# Nanobody substitutions against durum wheat heat shock protein 70

The target was heat shock protein 70 from Triticum turgidum subsp. durum.

Target sequence: MVQEAEEFAEDRKVRDKVDARNKLEACIYSAQPTANGELGDKMDDGDREKVREAAREAIDWLEANPEADKDDYVEKLKQLEDVCSPAFATAYGNSGGGHDDDAEEDNDQDEL

Starting nanobody, numbered sequentially like the target: EVQLVESGGGLVQAGGSLRLSCVASGITLGNGFNAWYRQPPGNERDWVATIRGGKPAYADSVKGRFTVSRDNAKNTLYLQMNSLEPEDTATYYCWDWGNLIWGQGTLVTVSS

Folding the sequences together gives this model.
């Protein structure tokens, strides 16, 4: 009854924290090999180095903060995404002619 | 609950073909930003192909031989691999940028 509800809520809290950490780690494990590999070769040198630096800083932060909570992981992930997302979009678009704005040839579908 | 599951890997002779599938559960791939990566034995994961809004891009090492596609009705990402070479031997991973989640991988072994 009440014990069962509290146990489920605590399980959800733990799972939410682990999920946030896993997403941060997944993003790092996307960022490093991408910057160091064939997509990175299509990046501007400055963007590539920014991605590498952001990934290293995120790894160092993870090691230094084993007691971090969900919100800390979410904030760190946002910082990493803000560097990675535009760099990867630009690199991806270099074979197709640009970043997201150029890829919107079909017009007026701006619903996210 | 949320997961990407790859399948279709196996042992194949050089010059052969395989088609990999990545079925998404708990999320919708849609017109999102999805990719295939591969990790050769003893090496880091590296980018293979991306599809975003229906537009594909490929690593130079696979261009002309591999085709990425997505079937939104089946919520599945595909990688058609033709003219396989021993250097294509790797574990292939599905990646979704929208939800920051990796699949667990499917092993492809190309023998000479």
């Amino acid at each position: 009854m009440v014990q069962e509800a509290e146990e489920f809520a605590e399980d959800r809290k733990v799972r939410d924290k682990v999920d946030a950490r896993n997403k941060l780690e997944a993003c790092i494990y996307s960022a490093q090999p991408t910057a160091n590999g064939e997509l990175g070769d299509k990046m501007d040198d400055g963007d590539r180095e920014k991605v590498r630096e952001a990934a290293r800083e995120a790894i160092d932060w993870l090691e230094a903060n084993p007691e971090a909570d969900k919100d800390d992981y979410v904030e760190k992930l946002k910082q990493l995404e803000d560097v990675c997302s535009p760099a990867f979009a630009t690199a991806y678009g270099n074979s197709g002619g640009g970043h997201d704005d150029d890829a919107e040839e079909d017009n007026d579908q701006d619903e996210l | 609950e949320v997961q990407l599951v790859e399948s279709g890997g196996g042992l194949v002779q050089a010059g052969g073909s395989l088609r990999l599938s990545c079925v998404a559960s708990g999320i919708t791939l849609g017109n999102g930003f999805n990719a295939w990566y591969r990790q050769p034995p003893g090496n880091e994961r590296d980018w293979v192909a991306t599809i975003r809004g229906g537009k594909p891009a490929y690593a130079d090492s696979v261009k002309g031989r591999f085709t990425v596609s997505r079937d939104n009705a089946k919520n599945t990402l595909y990688l058609q691999m033709n003219s396989l070479e021993p250097e294509d031997t790797a574990t292939y991973y599905c990646w979704d940028w929208g939800n920051l989640i990796w699949g667990q991988g499917t092993l492809v072994t190309v023998s000479s």

All structures and effects here were computed, and none was confirmed by experiment.

## CDR2 and CDR3

Given P56Y+W95L, the binder was predicted to bind far worse than the starting design, which served as the template. The binder's Trp95 had rested against target Ala26 and Ser30, while its Pro56 only grazed target Tyr92. The mutant could not be placed reliably. Leucine may have covered too little of that helix, though neither substitution was tested alone.

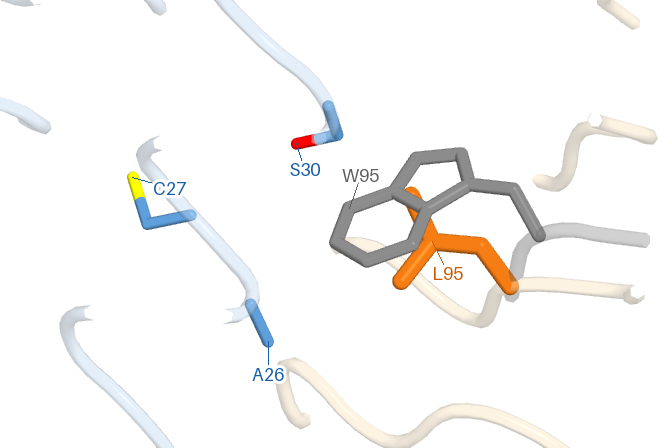
W95L near target Ala26, Cys27 and Ser30, with the old side chain gray, the new one orange and target residues blue. Here and below, any dashes link polar atoms that lie close in one sampled model; the discussion ignores those that don't recur across predictions.

With K55W+A59Y, the modelled complex was much less stable, and both substitutions were dropped. Binder Lys55 had formed a backbone hydrogen bond to target Tyr92, and binder Ala59 had sat against target Glu38. No dependable arrangement emerged, perhaps because one or both large rings could not be accommodated.

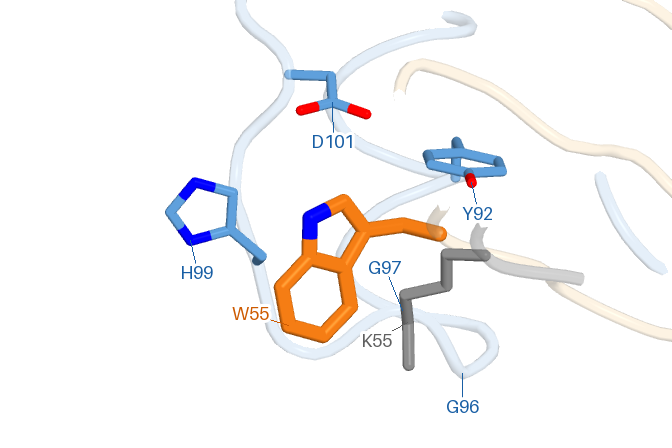
K55W near target Tyr92, Gly96, Gly97 and His99.

Once R52N+A57G+L100D was made, the predicted interaction was severely undermined. The binder's Arg52 and Ala57 had both leaned on target Tyr92, with Arg52 adding a backbone hydrogen bond, and its Leu100 had met target Lys23 and Leu77. All three replacements offered less nonpolar surface, a plausible reason why the mutant found no clear position.

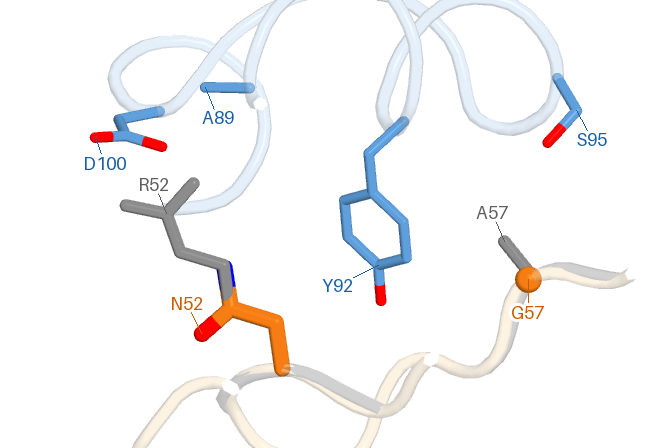
R52N+A57G laid onto the earlier pose, near target Ala89, Tyr92 and Ser95.

Given P56Y+Y58E, the binder was expected to bind about as well as the template, which was retained. Binder Tyr56 lay against target His99 and made a backbone-to-backbone hydrogen bond with it, while position 58 lost its faint contact with target Lys42. Tyrosine at 56 was thus tolerable here, shifting suspicion for the first mutant's result toward W95L.

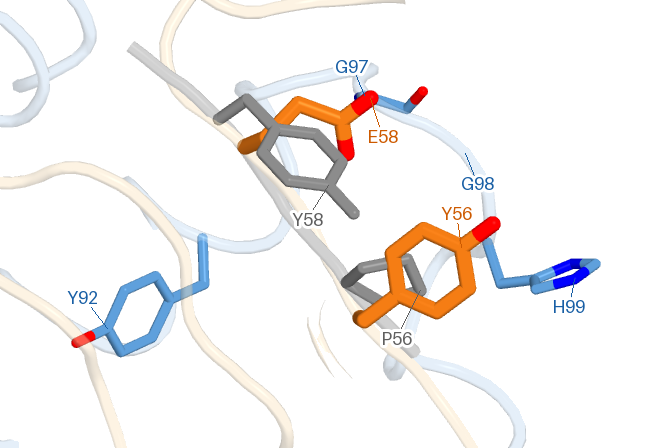
P56Y+Y58E near target Tyr92, Gly97, Gly98 and His99.

## The CDR3 tip

With N99E, the computed complex was about as stable as before, and the template stayed. Binder Asn99 had only brushed target Lys23; Glu99 formed a backbone hydrogen bond to it, but no salt bridge. As the pose shifted, binder Trp102 reached target Tyr29 and binder Leu100 left target Lys23, so gains and losses may have cancelled.

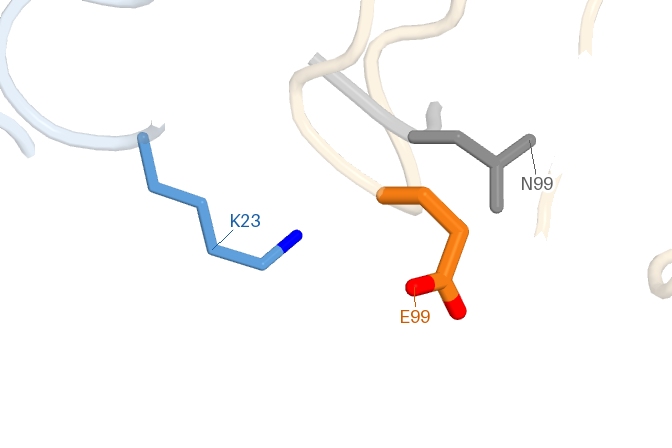
N99E near target Lys23.

Once P56Y+L100G was made, the predicted interaction was greatly weakened, and the binder's placement became uncertain. Glycine removed the side chain that had touched target Lys23 and Leu77. Because Tyr56 had been tolerated in another mutant, the loss of binder Leu100 was the likelier cause.

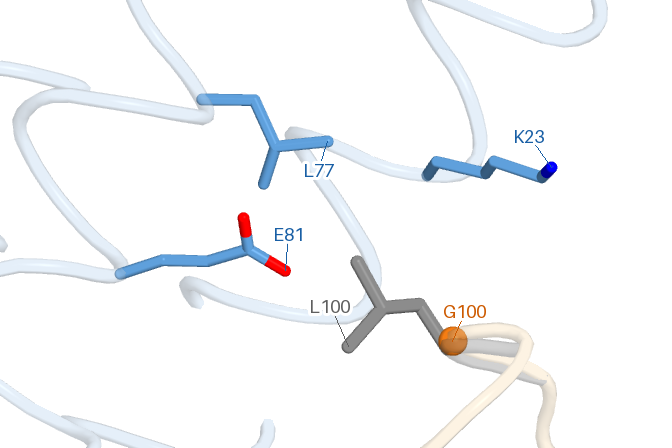
L100G laid onto the earlier pose, near target Lys23, Leu77 and Glu81.

## Around target Phe88, Tyr92 and Glu81

Given F33W+T50N+R52Y, the binder was predicted to bind better, and this mutant became the template. Binder Phe33 had made no consistent contact, whereas Trp33 reached target Phe88 and Ala89. Binder Asn50 still met target Tyr92, but Tyr52 did not hold the contacts Arg52 had made there. The larger ring at 33 suited that hydrophobic patch, although its contribution was not isolated.

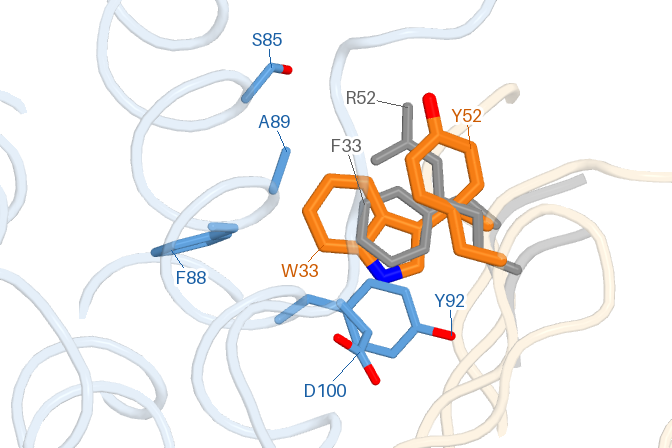
F33W+R52Y near target Ser85, Phe88, Ala89 and Tyr92.

With A57P, the modelled complex was far less stable, and the substitution was discarded. Binder Ala57 had only lightly touched target Tyr92 and Ser95, too little to explain the loss of a reliable pose. Proline restricts the backbone and lacks an amide hydrogen, so it may have distorted CDR2.

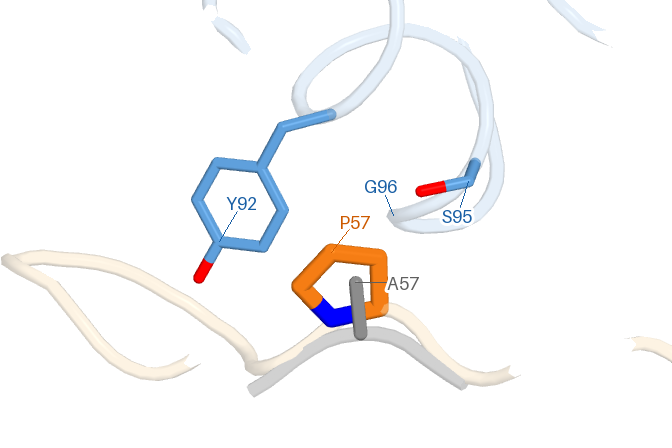
A57P laid onto the earlier pose, near target Tyr92, Ser95 and Gly96.

Once P56Y+L100R was made, the predicted interaction was badly undermined, with no trustworthy placement. Binder Pro56 had made no lasting contact in this template, while Leu100 still met target Lys23 and Leu77. Arginine's broad charged end may have fitted poorly there, but a cost from Tyr56 could not be excluded.

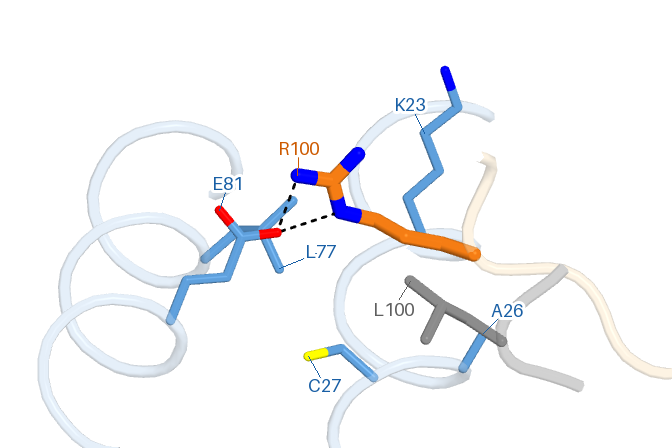
L100R near target Lys23, Leu77 and Glu81.

Given N50T+Y52I+K55I, the binder was expected to bind far worse and could not be positioned with confidence. Of the three replaced binder residues, only Asn50 had steadily contacted the target, at Tyr92, so the contacts explained little. Three beta-branched side chains might together have strained CDR2.

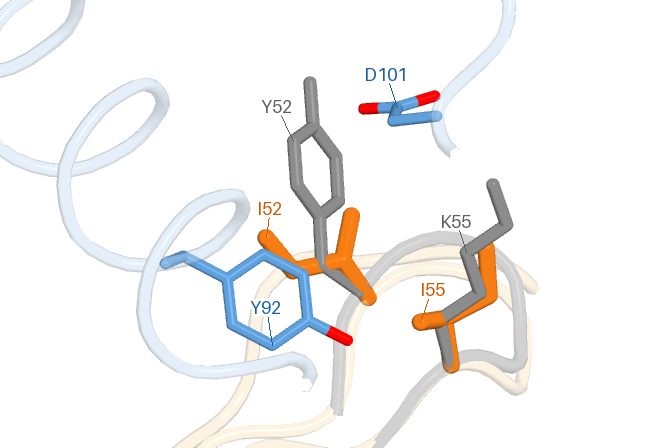
Y52I+K55I laid onto the earlier pose, near target Tyr92 and Asp101.

With N50T+L100K, the computed complex was more stable, and both substitutions were carried into the template. The restored binder Thr50 kept the contact with target Tyr92. Binder Lys100 retained leucine's contacts with target Lys23 and Leu77, added Cys27, and formed a salt bridge with Glu81. Binder Trp97 also reached target Glu81, Trp33 traded target Ala89 for Ser85, and Arg45 left target Pro33.

Lysine's slender chain and charged tip seemed well matched to a partly nonpolar site edged by an acid. N50T could have contributed too, and the arginine mutant cautioned against crediting charge alone.

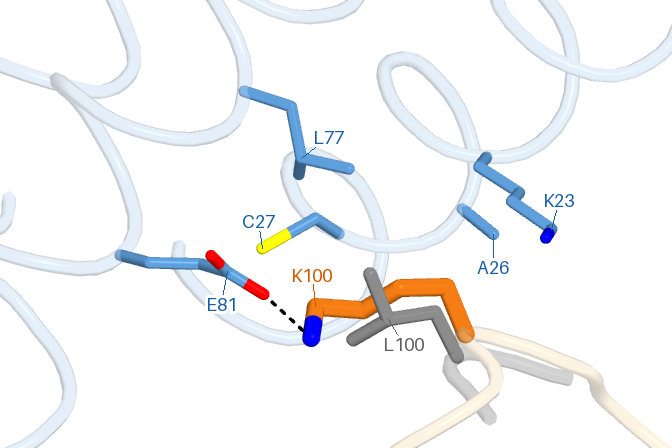
L100K near target Lys23, Cys27, Leu77 and Glu81.

Once W33M+T50I+P56T was made, the predicted interaction was greatly weakened, so the template stood. Binder Met33 kept target Phe88 but lost Ser85; Ile50 still met target Tyr92, and Thr56 gained a backbone hydrogen bond to it. The pose shifted, costing binder Asp46 its hydrogen bond to the backbone of target Glu38 and bringing binder Asp60 near that same negative charge. These distant changes may have mattered as much as the lost ring.

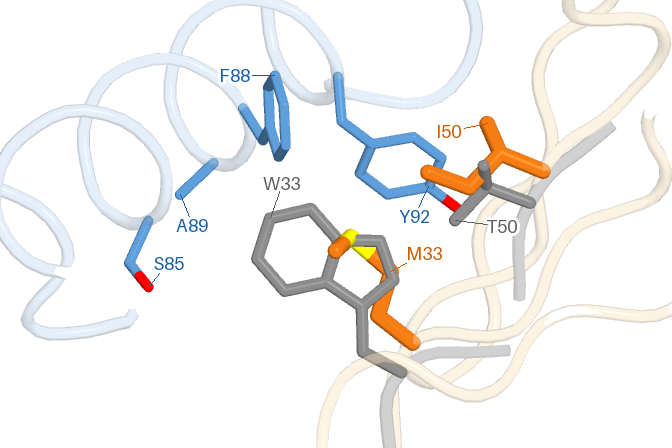
W33M+T50I near target Ser85, Phe88, Ala89 and Tyr92.

Given K100G, the binder was predicted to bind far worse, and no settled pose remained. This single substitution removed the salt bridge to target Glu81 and the side-chain contacts with target Lys23, Cys27 and Leu77. It supported the need for a side chain here, though glycine may also have loosened CDR3.

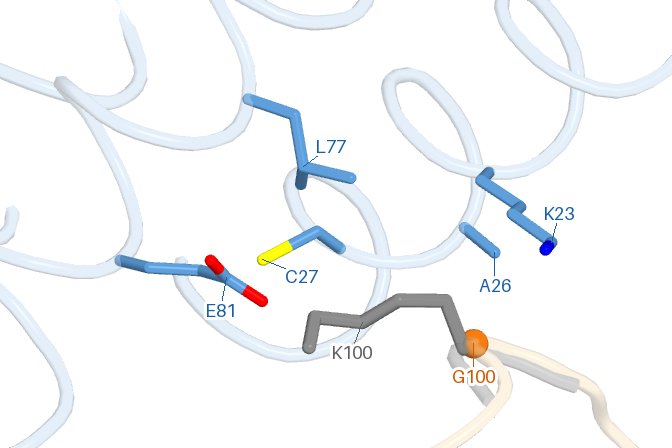
K100G laid onto the earlier pose, near target Lys23, Cys27, Leu77 and Glu81.

With W97F, the modelled complex was less stable, and tryptophan was kept. Binder Trp97 had spanned target Cys27, Glu81, Cys84, Ser85 and Phe88, whereas Phe97 held only Phe88. The smaller ring was apparently unable to bridge the two helices.

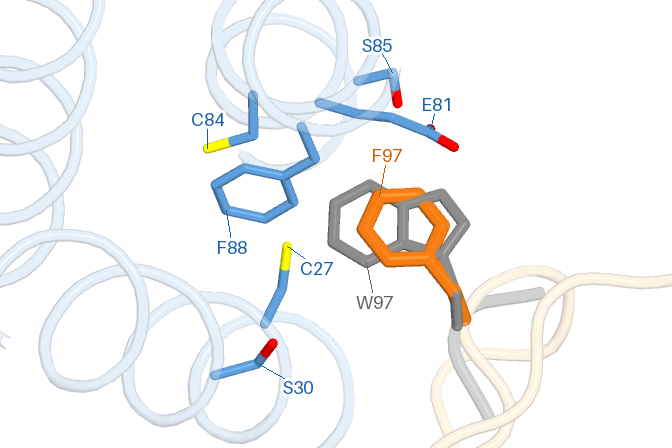
W97F near target Cys27, Glu81, Cys84, Ser85 and Phe88.

## CDR2 from target Glu38 to Tyr92

Once A59V was made, the predicted interaction was weakened, and the substitution was not kept. Binder Val59 touched target Glu38 as alanine had, but binder Ser61 lost both its backbone and side-chain hydrogen bonding to that glutamate. The extra bulk probably disturbed a close polar fit.

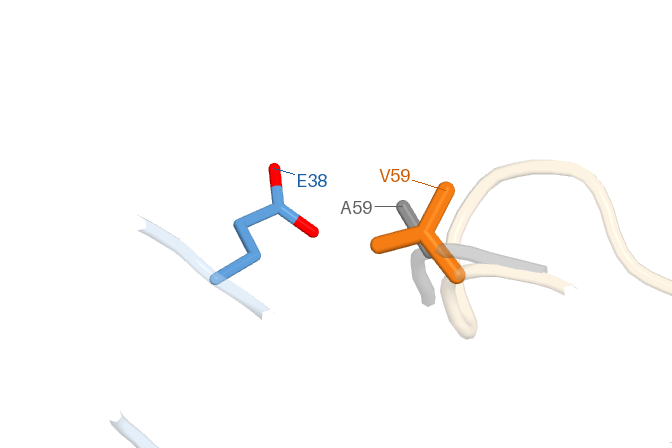
A59V near target Glu38.

Given Y52L+K55M+A59N, the binder was expected to bind far worse, with no credible placement. In this template, binder Tyr52 and Lys55 each lay against target Tyr92 and formed a backbone hydrogen bond to it, while Ala59 met target Glu38. Losing the ring at 52 or crowding position 59 could have been responsible, but the effects were not separable.

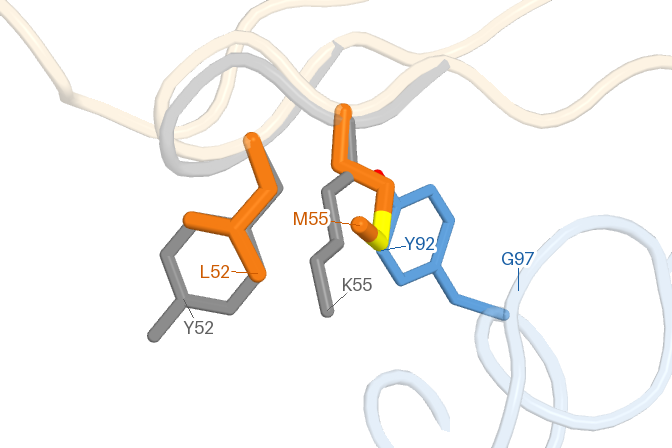
Y52L+K55M laid onto the earlier pose, near target Tyr92 and Gly97.

With Y52W, the computed complex was far more stable, and the mutant became the template. Binder Trp52 preserved the contact and backbone hydrogen bond with target Tyr92 and extended to target Ala89 and His99. Binder Gly54 and Lys55 gained backbone-to-backbone hydrogen bonds with target Gly98, and binder Trp33 reached target Leu39, although Trp33 and Trp97 both left target Ser85. The broad indole probably helped seat CDR2 between the helix and the loop that follows it.

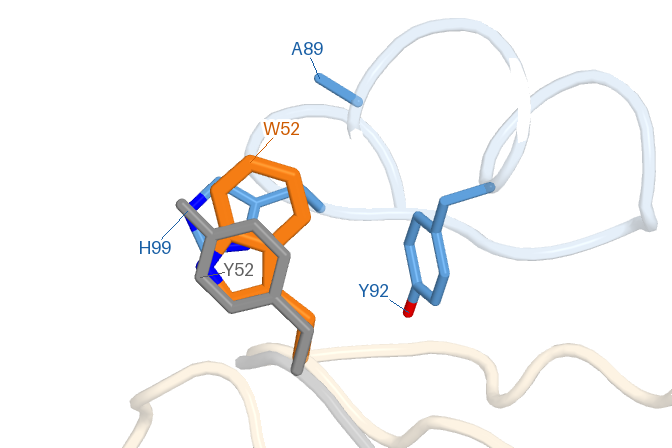
Y52W near target Ala89, Tyr92 and His99.

## What the target wants from a binder

The best design differed from the start by F33W+R52W+L100K. It was predicted to bind far better, with a confidently modelled interface.

Final sequence: EVQLVESGGGLVQAGGSLRLSCVASGITLGNGWNAWYRQPPGNERDWVATIWGGKPAYADSVKGRFTVSRDNAKNTLYLQMNSLEPEDTATYYCWDWGNKIWGQGTLVTVSS

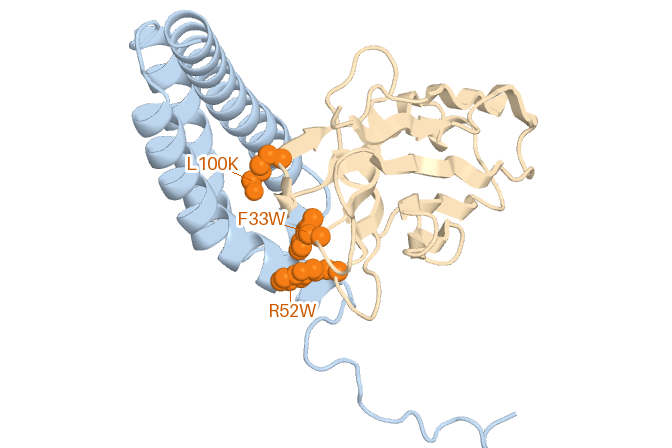
The final complex, with the target pale blue, the binder pale orange and side chains that differ from the start as orange spheres.

The predictions favored broad aromatic side chains across the target's helices. Tryptophan had direct support at binder position 52, against target Ala89, Tyr92 and His99, and at 97, between target Cys27 and Phe88. The evidence for binder Trp33, on target Leu39, Phe88 and Tyr92, and for Trp95, on target Ala26 and Ser30, came only from combined substitutions.

At binder position 100 they favored lysine, lying along target Lys23 and Cys27 and pairing with Glu81. Alanine suited 57 and 59, the latter apparently leaving room for Ser61 to bond with target Glu38. Binder Tyr37, Asp46, Trp47 and Asp60 held the target's Thr34 to Lys42 stretch, and Trp102 met target Ala26, Tyr29 and Ser30, but none was varied.

The predictions disfavored proline at binder position 57, extra bulk at 59, a smaller ring at 97 and glycine at 100. Mutants with aspartate or arginine at 100, or with smaller side chains at 52, also fared poorly, though always alongside other substitutions.